Engineer: The target is a putative restriction endonuclease domain-containing protein from Planktothrix: MIVNPSDYKISHEDYLEGEKISPIRHEYIRGEVYAMVGGSDAHDTISGNLIALFKNHLRGQGCRVYTGNMKVHIQTADTYYYPDVMVTCDFRDRNNGYFKQYPSLIIEVLSPSTEAFNRGDKFADYRQIETLQEYVLISQNKINIECFRQNQEGRWVLFTYQQNQQIQLESINFSCQVSEIYEDVLDFNHP

The starting minibinder has 64 residues: MEEYEKQTAGEFFVELLRALYPERVTERVAEALKELVDSGEFDASEFKNFTPEEVEEFFDEVEQ

Where do they meet?

Analyst: The binder's N-terminal loop runs along the target strand carrying E32 to A35. Its first helix lies against target I10, Y15, G18, I21, S22 and H26. All structures and binding effects here are computed, not measured.

Engineer: If E5S and F12V were made, would binding suffer?

Analyst: Yes, predicted binding suffers badly, and no reliable pose emerges. Binder E5 made a backbone hydrogen bond to target A35, while F12, in the first helix, packed against target I10, Y15, G18, H26 and V33. Valine probably can't fill that pocket, though this round doesn't separate the swaps.

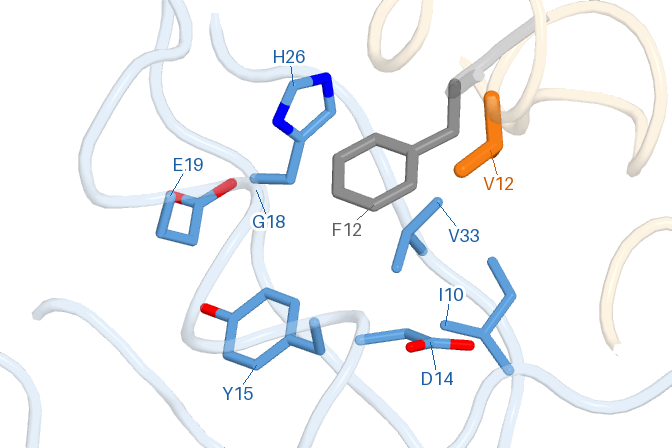
F12V near target I10, Y15, H26 and V33, with the old side chain gray, the new one orange and target residues blue. Throughout, dashed lines are the polar contacts of just the one model drawn; the discussion ignores those that don't recur across predictions.

Engineer: Is binding better after S39L, or not?

Analyst: Not better; it's predicted to be unchanged. In the second helix, serine grazes target M1 and P5, and leucine only grazes N4, so the extra hydrocarbon finds little to bury against.

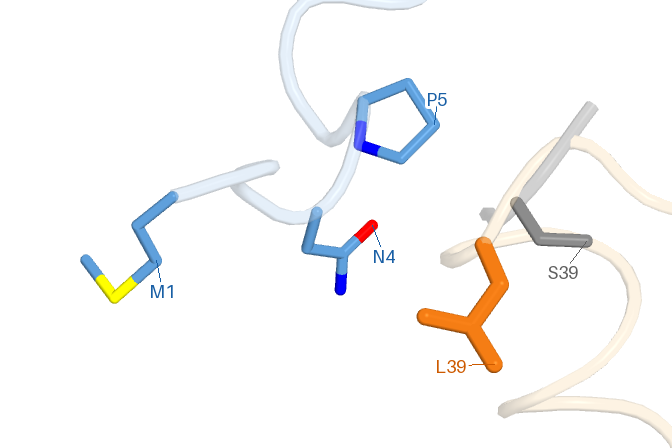
S39L beside target M1, N4 and P5.

Engineer: What's the verdict on L20I with S45D?

Analyst: Unfavourable, with weaker predicted binding and no dependable pose. Binder L20 rested on target I21, and S45, in the third helix, skimmed target D14. Aspartate might repel D14, or isoleucine might fit poorly; either could be responsible.

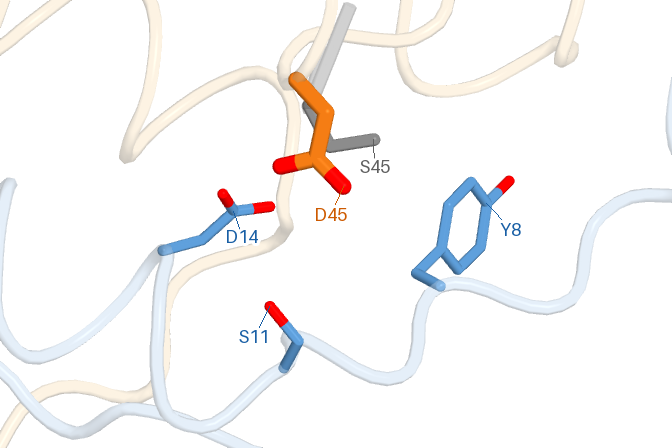
S45D with target Y8, S11 and D14.

Engineer: What do E5R and Q7L do to the strength of the complex?

Analyst: Nothing notable in the model. Both loop positions keep their backbone hydrogen bonds, to target A35 and V33, though leucine loses glutamine's bond to target H26. Main-chain pairing may explain why even a charge reversal is tolerated.

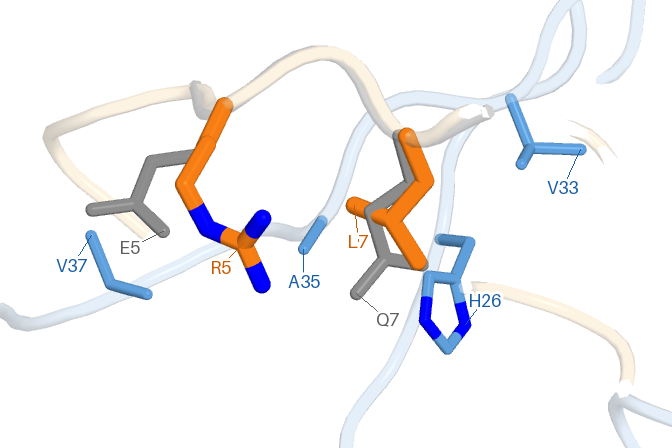
Q7L and E5R with target H26, V33, A35 and V37.

Engineer: Predict the direction in which E3A and E41Q shift affinity.

Analyst: Neither direction; affinity likely stays put. Alanine keeps the backbone bond to target V37, loses the packing there and adds a backbone bond to target S113. Binder loop position 41 goes from brushing target M1 to no lasting contact.

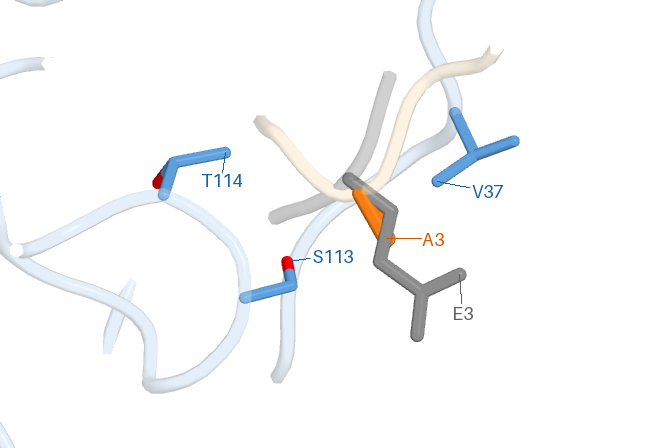
E3A near target V37, S113 and T114.

Engineer: Would M1Q with L20M hurt binding?

Analyst: No, it's expected to hold steady. Binder M1's packing on target M36 and T114 and backbone bonds to H43 and D84 give way to a backbone bond to S113. M20 covers target I21 as leucine did. Nothing is carried forward, so the starting design remains the parent.

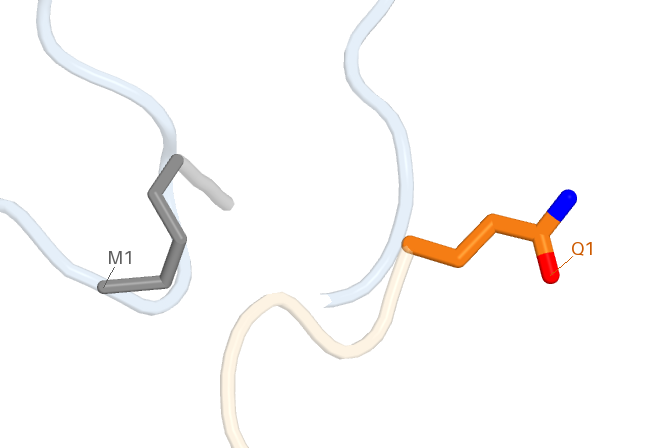
M1Q, with the old binder laid onto the new pose and no target residue close enough to draw.

Engineer: Is binding better after L16I?

Analyst: Better, yes, by prediction, and this becomes the parent. Both side chains pack from the first helix against target G18, I21 and S22. Elsewhere, binder E15 leaves target P23 and binder K48 loses its salt bridge to target E13. Isoleucine's branching may fit more snugly, but the contacts don't explain the gain.

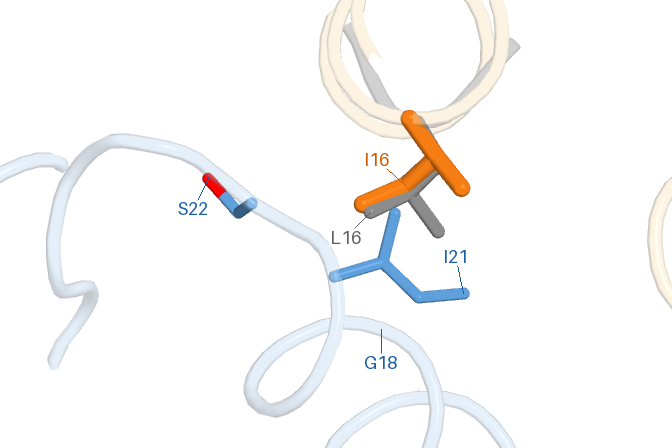
L16I against target G18, I21 and S22.

Engineer: What's the verdict on E5Q with A44P?

Analyst: Neutral. Predicted binding is unchanged, so the parent stays. Q5 keeps the backbone bond to target A35. In the third helix, proline packs against target Y8, which alanine only skimmed, with no evident benefit.

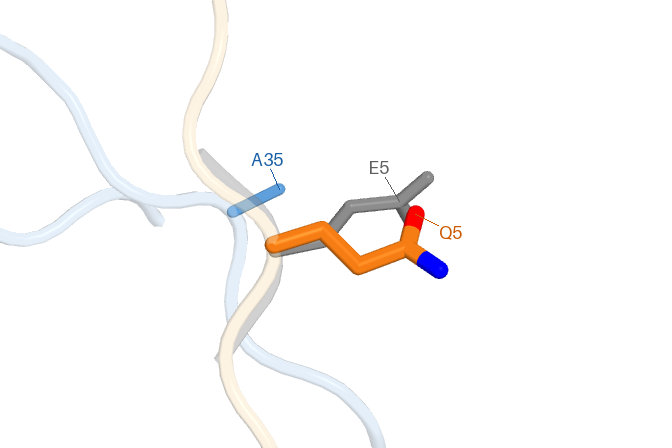
E5Q beside target A35.

Engineer: What does K6V do to the complex?

Analyst: Weakens it sharply in the prediction, leaving no trustworthy pose. This loop lysine lay against target E32 and Y34 and formed a salt bridge with E32. Valine has neither the reach nor the charge, which plausibly accounts for the loss.

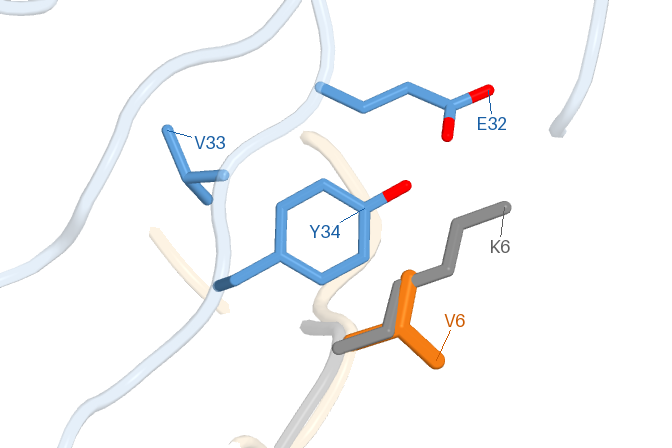
K6V with target E32, V33 and Y34.

Engineer: Which way do E3P and F12Y shift affinity?

Analyst: Upward; predicted affinity rises, and both enter the parent. Y12 keeps phenylalanine's packing and adds hydrogen bonds to target E19's side chain and the backbones of Y15 and E19, as a hydroxyl-bearing ring can. P3 keeps the backbone bond to target V37 but now packs on S111, and binder M1 gains backbone bonds nearby. Proline may stiffen the loop, so the credit can't be assigned to either swap alone.

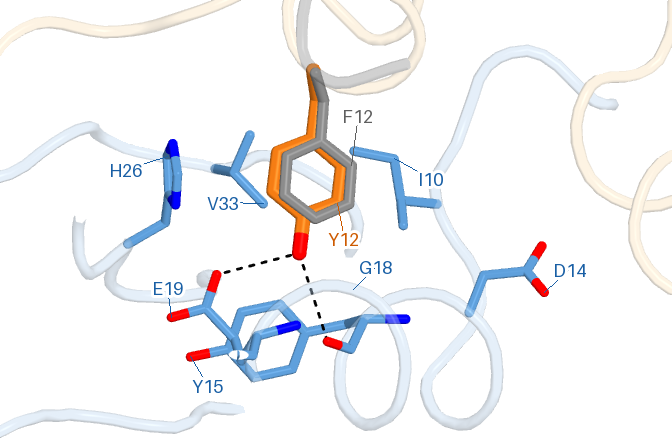
F12Y among target I10, Y15, G18, E19, H26 and V33.

Engineer: If E2N and E15T were made, would binding suffer?

Analyst: No, modelled binding actually improves, and both are kept. In the parent, binder E2 forms a salt bridge with target R25 and contacts M36 and G38. N2 instead hydrogen-bonds to target E27 and packs on I29, Y34 and F117, while binder P3 settles against target S113, T114 and F117. T15 gives up glutamate's hydrogen bonds to target S22 and H26. A neutral amide should suit E27's neighbourhood better than an acid, but neither swap is isolated.

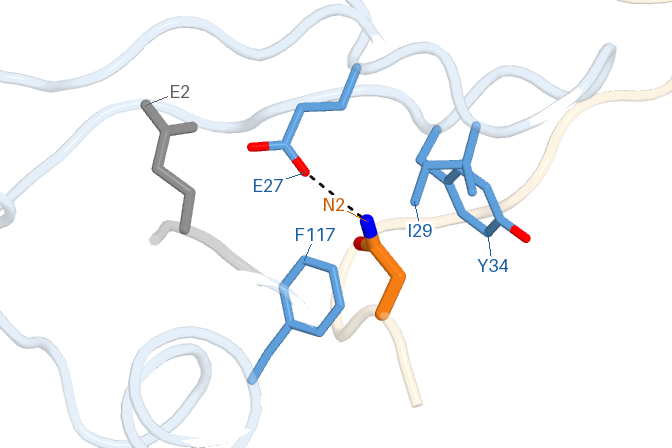
E2N with target E27, I29, Y34 and F117, the old binder laid onto the new pose.

Engineer: Is binding better after A9S, or not?

Analyst: Not better; the prediction is level and the parent stays. In the first helix, alanine's packing on target I10 is exchanged for a hydrogen bond to target Y8's backbone, apparently an even trade.

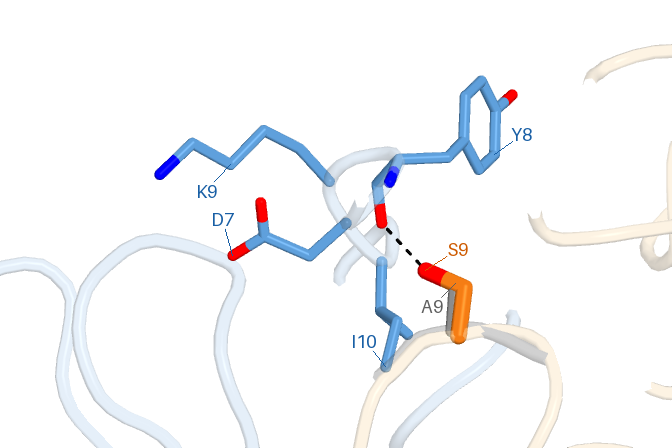
A9S near target Y8 and I10.

Engineer: What's the verdict on Q7L alone?

Analyst: Neutral in the model, so it isn't kept. Again the hydrogen bond to target H26 goes and the backbone pairing with V33 survives, suggesting the main chain matters more here.

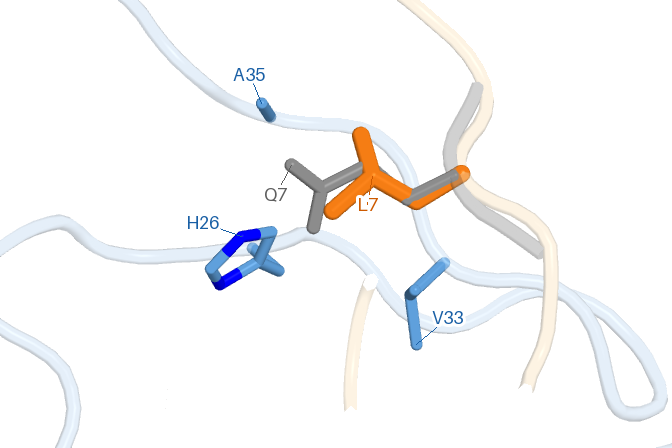
Q7L with target H26, V33 and A35.

Engineer: What do Y12W and I16L do to the strength of the complex?

Analyst: They weaken it greatly, as modelled. Tryptophan touches target I10, D14, H26 and V33, but loses the packing on Y15 and G18 and tyrosine's hydrogen bonds. L16 keeps the same partners, yet reverses an earlier gain. The larger ring probably fits poorly, though both swaps may contribute.

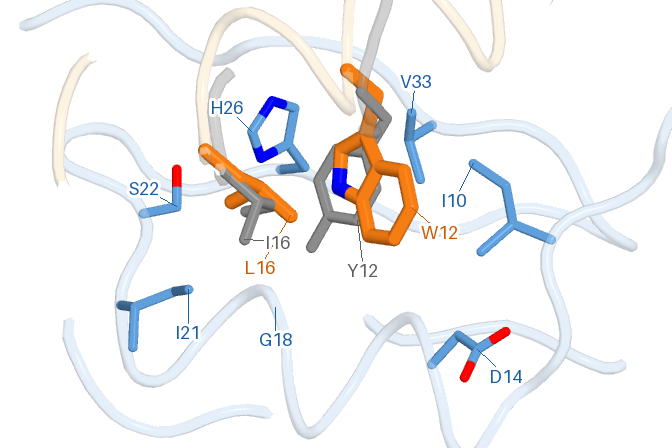
Y12W and I16L with target I10, D14, G18, I21, S22, H26 and V33.

Engineer: Predict the direction for Y12V.

Analyst: Downward; affinity likely drops steeply. Valine only brushes target H26 and V33, and the ring's packing and hydrogen bonds are gone. As a lone swap, it points to position 12 as an anchor, and supports the suspicion about valine in the opening round.

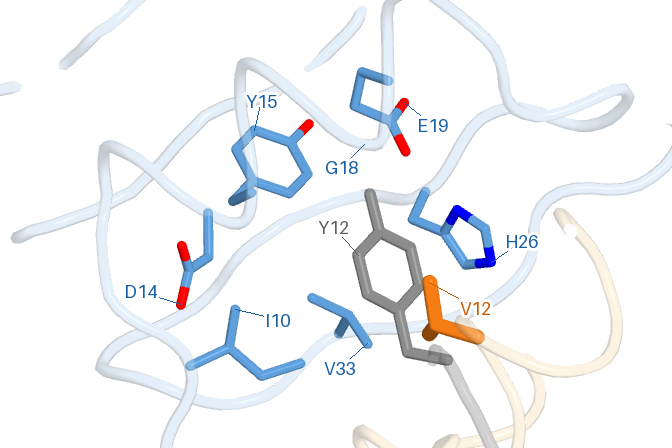
Y12V among target I10, Y15, G18, E19, H26 and V33.

Engineer: If A19P were made, would binding suffer?

Analyst: Yes, it's predicted to suffer. Both residues just skim target I21 and P23, so contacts don't explain it. Proline lacks the amide hydrogen a helix needs and may distort the first helix, which carries Y12 and I16.

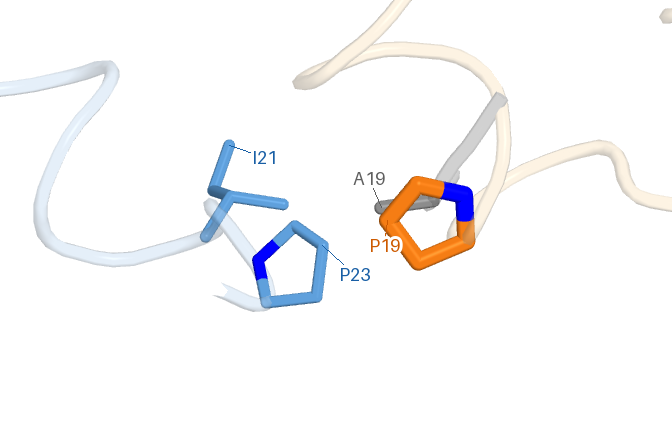
A19P near target I21 and P23.

Engineer: Is binding better after K6L, or not?

Analyst: It's worse, by prediction. Leucine preserves the packing on target E32 and Y34 but can't form the salt bridge. Valine cost more in an earlier parent, which suggests that both length and positive charge help.

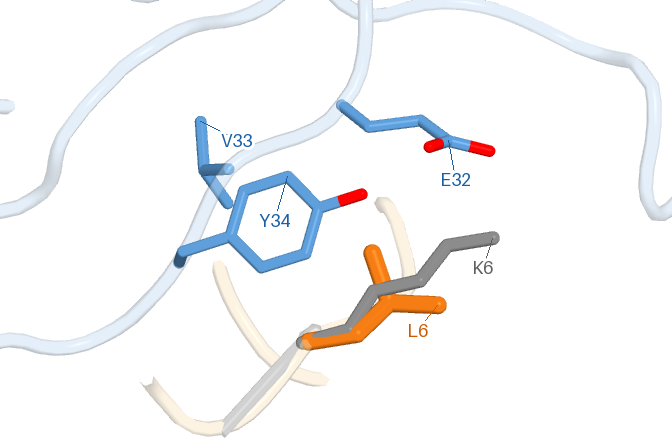
K6L with target E32, V33 and Y34.

Engineer: Which design comes out best?

Analyst: The one carrying E2N, E3P, F12Y, E15T and L16I, with a confidently modelled interface and far better predicted binding than the start: MNPYEKQTAGEYFVTILRALYPERVTERVAEALKELVDSGEFDASEFKNFTPEEVEEFFDEVEQ

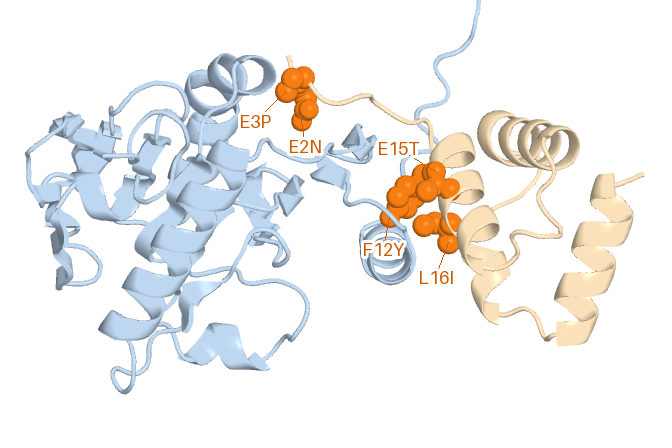
The whole final complex, target pale blue and binder pale orange, with side chains that differ from the start as orange spheres.

Engineer: So what does this target want from a binder?

Analyst: The predictions favour tyrosine at binder position 12, filling the pocket of target I10, Y15, G18, H26 and V33 and bonding to E19. They favour lysine at 6, against target E32 and Y34, and isoleucine over leucine at 16, against target I21.

The loop should keep its backbone pairing with target A35 and V33 through positions 5 and 7, where side chains are more forgiving. Binder Y4 packs on target Y34 and its neighbours, but was never varied. N2 by target E27 and P3 by target F117 belong to favoured pairs of swaps, so their individual worth is uncertain.

The predictions argue against valine and probably tryptophan at 12, uncharged hydrophobic residues at 6, proline at 19, and combining I20 with D45.